# Mutating a nanobody against an archaeal DUF5615 protein

The target, a DUF5615 domain-containing protein from Archaea (possibly a single domain of it): MKIQVICQDKYEATKLASLIFIKDGKETYISSILNVYENEVVISLKDKSAHSIVLKDTDQVDIFVDFIQSVLDNVNKIIDTKTISEIVEIVKD

The starting nanobody: EVQLLESGGGEVQPGGSLRLSCAASGFTISDNDMSWYRQAPGKQREWVSHIDSDGDIYYAESVKGRFTISRDNAKNTLYLQMSSLRAEDTAVYYCARTYYEGGRIQYVWGQGTLVTVKP

The two are predicted to dock like this:
Amino acid sequence: MKIQVICQDKYEATKLASLIFIKDGKETYISSILNVYENEVVISLKDKSAHSIVLKDTDQVDIFVDFIQSVLDNVNKIIDTKTISEIVEIVKD
Amino acid sequence: EVQLLESGGGEVQPGGSLRLSCAASGFTISDNDMSWYRQAPGKQREWVSHIDSDGDIYYAESVKGRFTISRDNAKNTLYLQMSSLRAEDTAVYYCARTYYEGGRIQYVWGQGTLVTVKP
């Protein structure tokens, strides 16, 4: 069963999807979470760029942050019986 | 007491420049993650720029190439140099200290300074 992350609209969902997955969903471009304020998450990427993602609400922020921190904490290879795209689904509200 | 005091806002023509300042007291800005946010009338407050304690600098795509964040550690002051200003940059600008506590990012906000880009 996938964890669902609900963005504010289709534009935000498309943006997040394009930033989160690389190598057929096995890795993420995301390097860190820089800021979280209300339903906005600011992420940095491995290329040192930063992007603002607006989620549906603060509950979705908690889900997204916990998921990304878990991915970043668990070293990107050792829990890889599944790809990132197999455990998270990004949808519009 | 931890305080942030923004200044430097005002009215400017399109294409103009302003420098915002954020004087910090009660903490050392170079030891902290610092951000600029802005809020246009009727809109949600949005992230503009960030400098972390290691000195790494980040910008929102809408301001990249036009805005420059910096700090003067001797004056304990954060800056936002804004150039090539557009009507869409009209907003109240806030500086923020961000820090991690209780599993969440927390904020100390300044009072804000108004930037108006007149047509």

The site lies mostly on the target's strands, including Ile33 through Tyr37, Val42, Ser44, Lys48 and Ala50, with helical Asp62, Asp66 and Gln69 alongside. Numbering runs sequentially along each chain, and residues are the binder's unless assigned to the target.

All structures and outcomes here come from computation, and none has been measured. Each mutant is built on and compared with the reference, the best design so far.

## Tyr59→Leu and Tyr107→Trp

What follows from a leucine in CDR2 and a larger ring in CDR3?

Result: The mutant is predicted to bind about as well, so the reference stays. Position 59 grazes target Ala50 either way. Trp107 still packs against target Val36 and Tyr37, keeping the hydrogen bond to the former's backbone but losing that to the latter's.

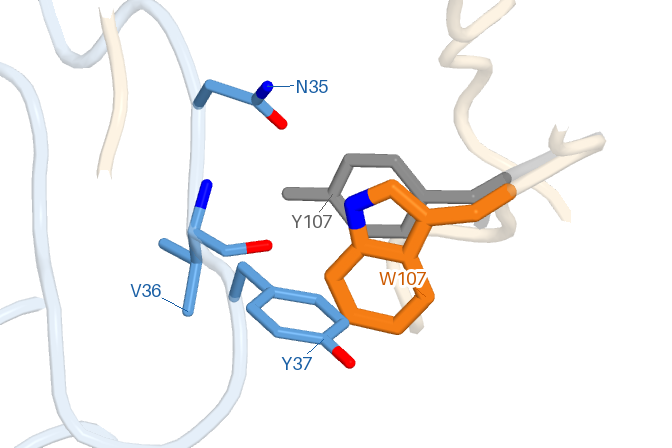
Tyr107→Trp beside target Asn35, Val36 and Tyr37, with the old side chain gray, the new one orange and the target blue. Only one of the repeated predictions is pictured each time, with dashes for its possible hydrogen bonds; the description keeps to bonds found in a majority of the models.

## Tyr58→Phe

Does this CDR2 tyrosine need its hydroxyl?

Result: Predicted binding is essentially unchanged, and tyrosine is retained. Both rings rest against target Leu34, Ser44, Lys48 and Ala50, suggesting that the hydroxyl adds little here.

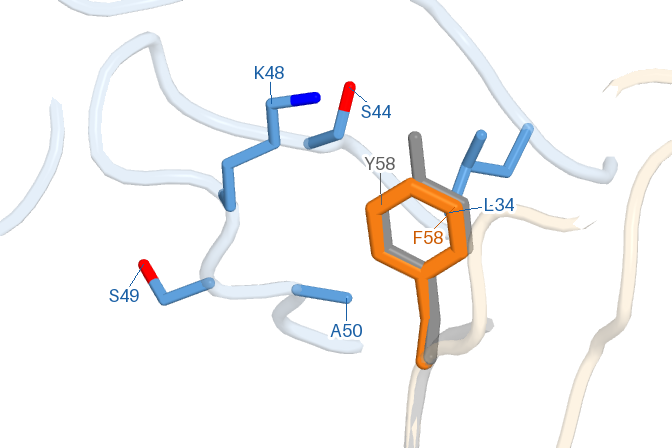
Tyr58→Phe beside target Leu34, Ser44, Lys48 and Ala50.

## Tyr58→Leu and Tyr59→Phe

What if both neighboring CDR2 tyrosines become more hydrophobic?

Result: This mutant is predicted to bind far worse. Tyr58 covers the patch around target Leu34 and Tyr59 only brushes target Ala50, but their replacements cannot be placed confidently. Losing the ring at 58 is the likelier cause.

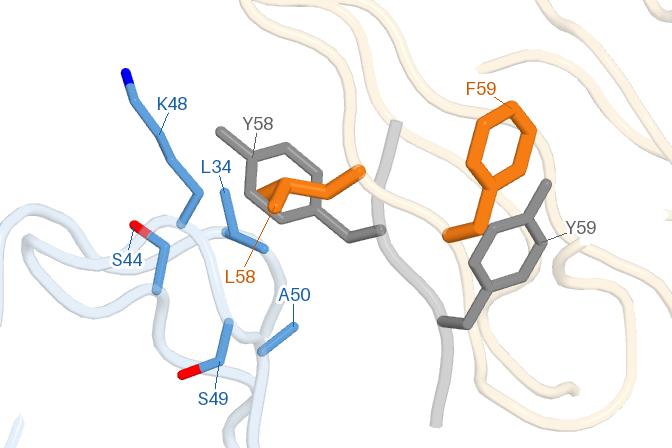
Tyr58→Leu and Tyr59→Phe near target Leu34, Lys48 and Ala50.

## Tyr58→Leu and Tyr100→Ala

How does the same leucine fare with a trimmed CDR3 side chain?

Result: Again the mutant is predicted to bind far worse, and no reliable complex emerges. Tyr100 only skims target Gln69 in the reference, so suspicion falls on the recurring Leu58.

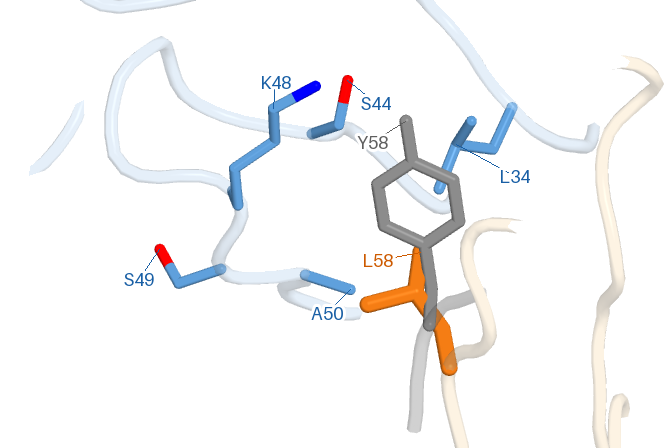
Tyr58→Leu near target Leu34, Ser44, Lys48 and Ala50.

## Ser35→Tyr

What happens when a small CDR1 residue becomes aromatic?

Result: The nanobody is predicted to bind far worse. Ser35 hydrogen-bonds to target Asn35, whereas the mutant has no dependable binding geometry. There may be too little room for a ring.

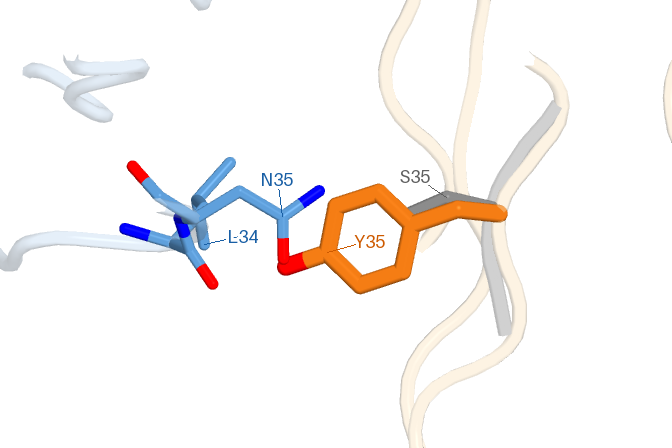
Ser35→Tyr laid onto the reference's pose, near target Leu34 and Asn35.

## Tyr58→Met

Can a flexible hydrophobic chain stand in for the ring?

Result: With methionine, the design is predicted to bind far worse, and its placement is uncertain. The surface around target Leu34 and Ala50 seems to favor a flat aromatic face over hydrophobicity alone.

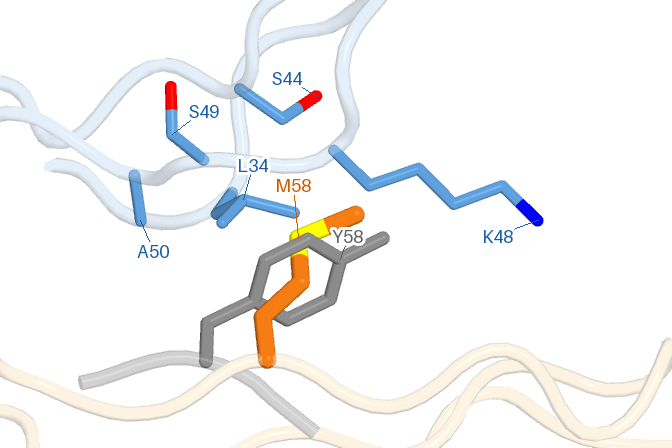
Tyr58→Met near target Leu34, Ser44, Lys48 and Ala50.

## Ser35→Met and Asp56→Pro

What do methionine in CDR1 and proline in CDR2 do together?

Result: The double mutant is predicted to bind far worse, with no trustworthy pose. Methionine lacks the hydroxyl that bonds to target Asn35. Asp56 hardly touches target Lys48, but proline could distort the loop, so either mutation may be responsible.

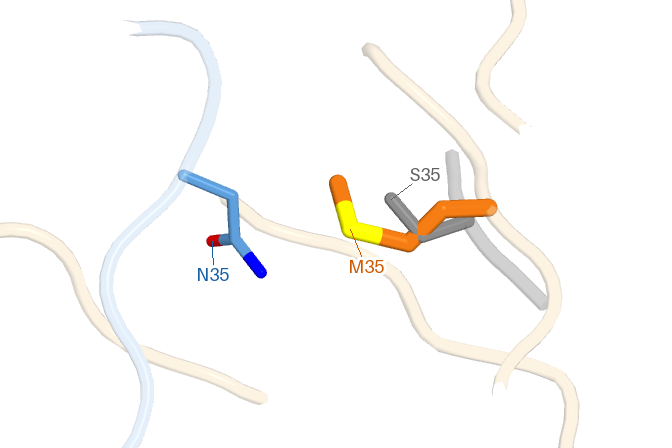
Ser35→Met beside target Asn35.

## Asp56→Asn and Tyr58→Ala

What if CDR2 gives up a charge and a ring?

Result: This design is predicted to bind far worse and cannot be positioned reliably. Asparagine alters a marginal contact with target Lys48, while alanine removes a broad packing surface, probably the greater loss.

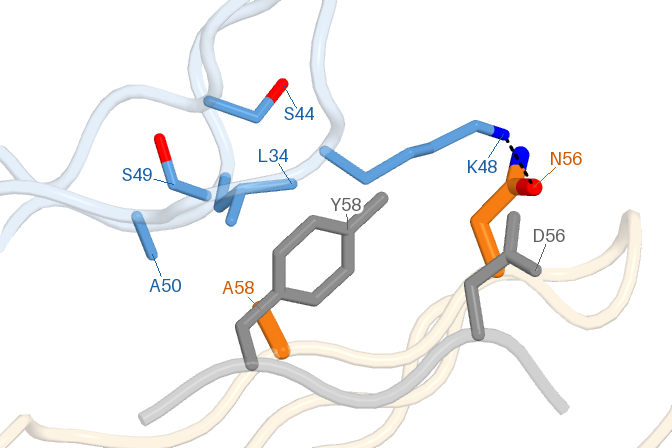
Tyr58→Ala and Asp56→Asn near target Leu34, Lys48 and Ala50.

## Tyr59→Phe and Thr98→Arg

What comes of removing a CDR2 hydroxyl and adding a long, charged CDR3 side chain?

Result: The mutant is predicted to bind better and becomes the reference. Thr98 only brushes target Asn35, but Arg98 hydrogen-bonds to the backbone of target Leu34, and Tyr107 gains a bond to target Asn35. Phe59, like tyrosine, just grazes target Ala50. Arginine's reach and hydrogen-bond donors offer a plausible explanation, though the mutations arrive together.

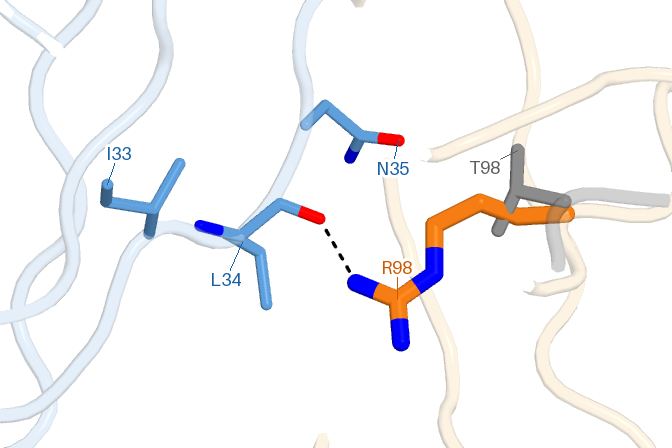
Thr98→Arg beside target Ile33, Leu34 and Asn35.

## Arg98→Val

How does a short hydrophobic residue serve at 98?

Result: The valine mutant is predicted to bind far worse. The backbone bond gives way to faint contact with target Leu34 and Asn35. Tyr107 also loses its bond to target Asn35, although binder Tyr37 gains one. With Phe59 held constant, this supports a role for arginine, which stays.

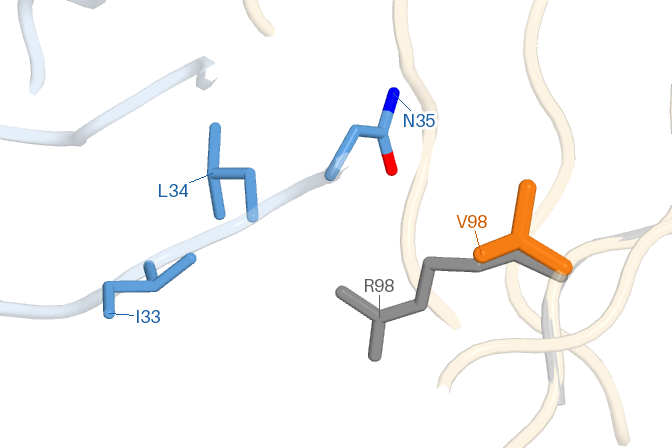
Arg98→Val beside target Ile33, Leu34 and Asn35.

## His50→Gln

Can glutamine do the work of this CDR2 histidine?

Result: The mutant is predicted to bind far worse. In the reference, His50 lies against target Leu34 and hydrogen-bonds to target Asn35. Glutamine keeps the bond but loses the packing, and Ser35 loses its own bond to that asparagine. Polarity alone appears insufficient.

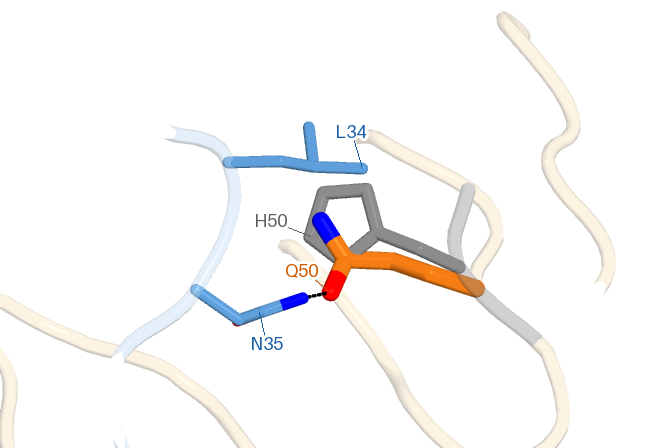
His50→Gln beside target Leu34 and Asn35.

## Ser35→Pro

What about a compact, rigid residue at 35?

Result: With proline, the nanobody is predicted to bind far worse, and no convincing complex forms in the model. Proline cannot supply serine's side-chain bond to target Asn35 and may also strain the backbone.

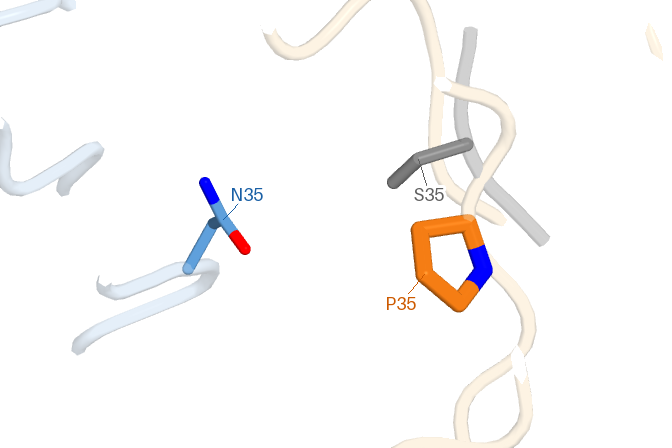
Ser35→Pro beside target Asn35.

## Tyr58→Ala and Tyr107→Asn

What if two interface tyrosines shrink at once?

Result: The double mutant is predicted to bind far worse. It removes the rings that meet the target around Leu34 and at Val36 and Tyr37, and its new contacts are uncertain. Earlier mutants implicate position 58, leaving the effect of Asn107 unresolved.

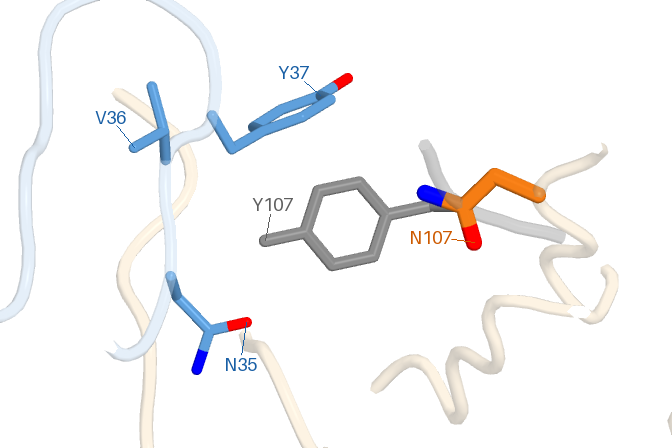
Tyr107→Asn laid onto the reference's pose, near target Asn35, Val36 and Tyr37.

## Tyr58→Leu

How does leucine at 58 behave as the only mutation?

Result: This mutant, too, is predicted to bind far worse and lacks a reliable pose. The substitution is enough by itself, probably because branched leucine cannot reproduce the ring's fit against target Leu34, Ser44, Lys48 and Ala50.

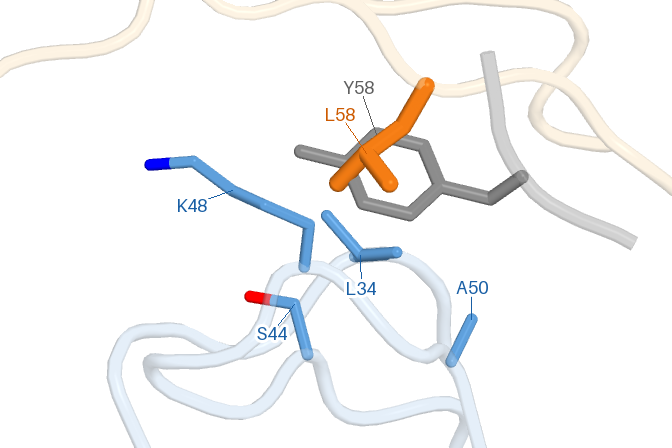
Tyr58→Leu near target Leu34, Ser44, Lys48 and Ala50.

## Ile57→Glu and Tyr58→Phe

What happens when phenylalanine at 58 has an acidic neighbor?

Result: The design is predicted to bind far worse. Neither residue at 57 touches the target steadily, and Phe58 keeps contact with target Leu34 and Ala50 but loses Ser44 and Lys48. Since the starting design tolerates Phe58, glutamate may be disturbing CDR2 indirectly.

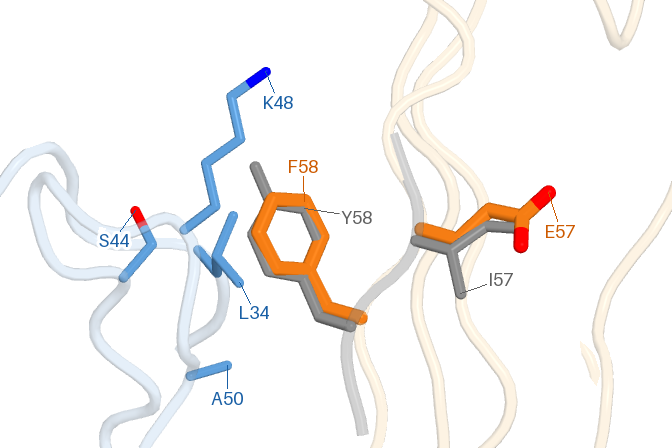
Tyr58→Phe and Ile57→Glu near target Leu34, Ser44, Lys48 and Ala50.

## Tyr58→Phe and Arg98→Val

And when that phenylalanine accompanies valine at 98?

Result: The combination is predicted to bind far worse. Phe58 preserves tyrosine's packing, but Val98 loses the bond to target Leu34, and binder Tyr37 again replaces Tyr107 in bonding to target Asn35. This mirrors Arg98→Val alone, which probably accounts for the drop.

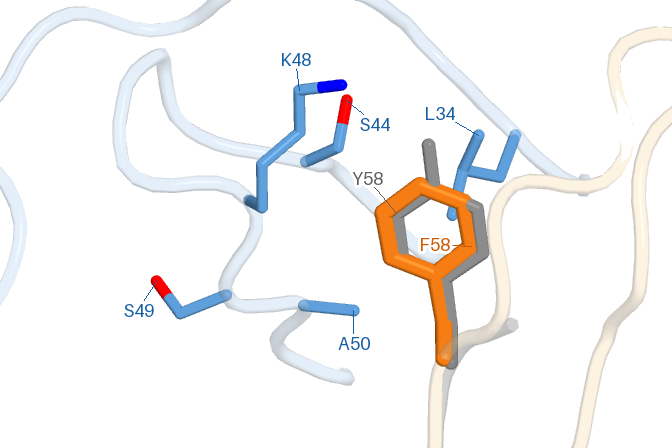
Tyr58→Phe near target Leu34, Ser44, Lys48 and Ala50.

## Tyr107→Asn

What does asparagine at 107 do with Tyr58 in place?

Result: The mutant is predicted to bind better and becomes the reference. Asn107 keeps the hydrogen bonds to target Asn35 and the target Val36 backbone while giving up the ring's packing on target Val36 and Tyr37. Arg98 now packs against target Asn35 in place of Ile105. A small amide may fit this polar network more easily, but the contacts do not fully explain the gain.

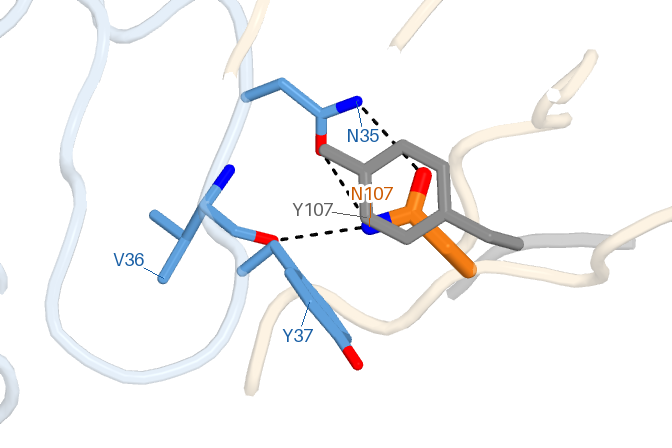
Tyr107→Asn beside target Asn35, Val36 and Tyr37.

## The design with Tyr59→Phe, Thr98→Arg and Tyr107→Asn

The best design overall: EVQLLESGGGEVQPGGSLRLSCAASGFTISDNDMSWYRQAPGKQREWVSHIDSDGDIYFAESVKGRFTISRDNAKNTLYLQMSSLRAEDTAVYYCARRYYEGGRIQNVWGQGTLVTVKP

It is predicted to bind far better than the start, with moderate confidence in the modelled interface.

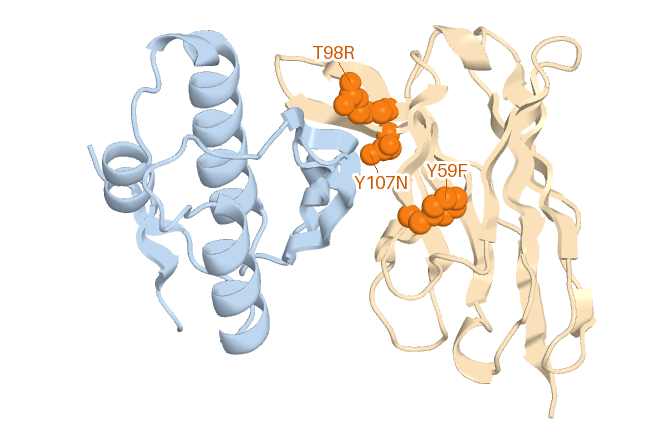
The final complex, with the target pale blue, the binder pale orange and the mutated side chains as orange spheres.

## What does this target want from a binder?

The predictions favor hydrogen bonds along the target strand from Ile33 to Val36. A long donor, Arg98, reaches the backbone of target Ile33 and Leu34. Small, polar Ser35 and Asn107 engage target Asn35, and Asn107 also bonds to the target Val36 backbone. Beside this network they favor rings against target Leu34: histidine at 50 and tyrosine at 58, where phenylalanine is tolerated in the starting design.

Other modelled contacts are untested by mutation. Binder Tyr37, Arg45 and Trp109 pack against target Tyr37, Trp47 covers target Val42 and Ala50, and Ile105 meets target Ile33 and Val36. Arg104 forms salt bridges with target Asp62 and Asp66. Asp56, never mutated alone, pairs with target Lys48 in the final model.

The predictions argue against nonaromatic residues at 58, bulky residues or proline at 35, glutamine at 50, valine at 98 and, less certainly, glutamate at 57.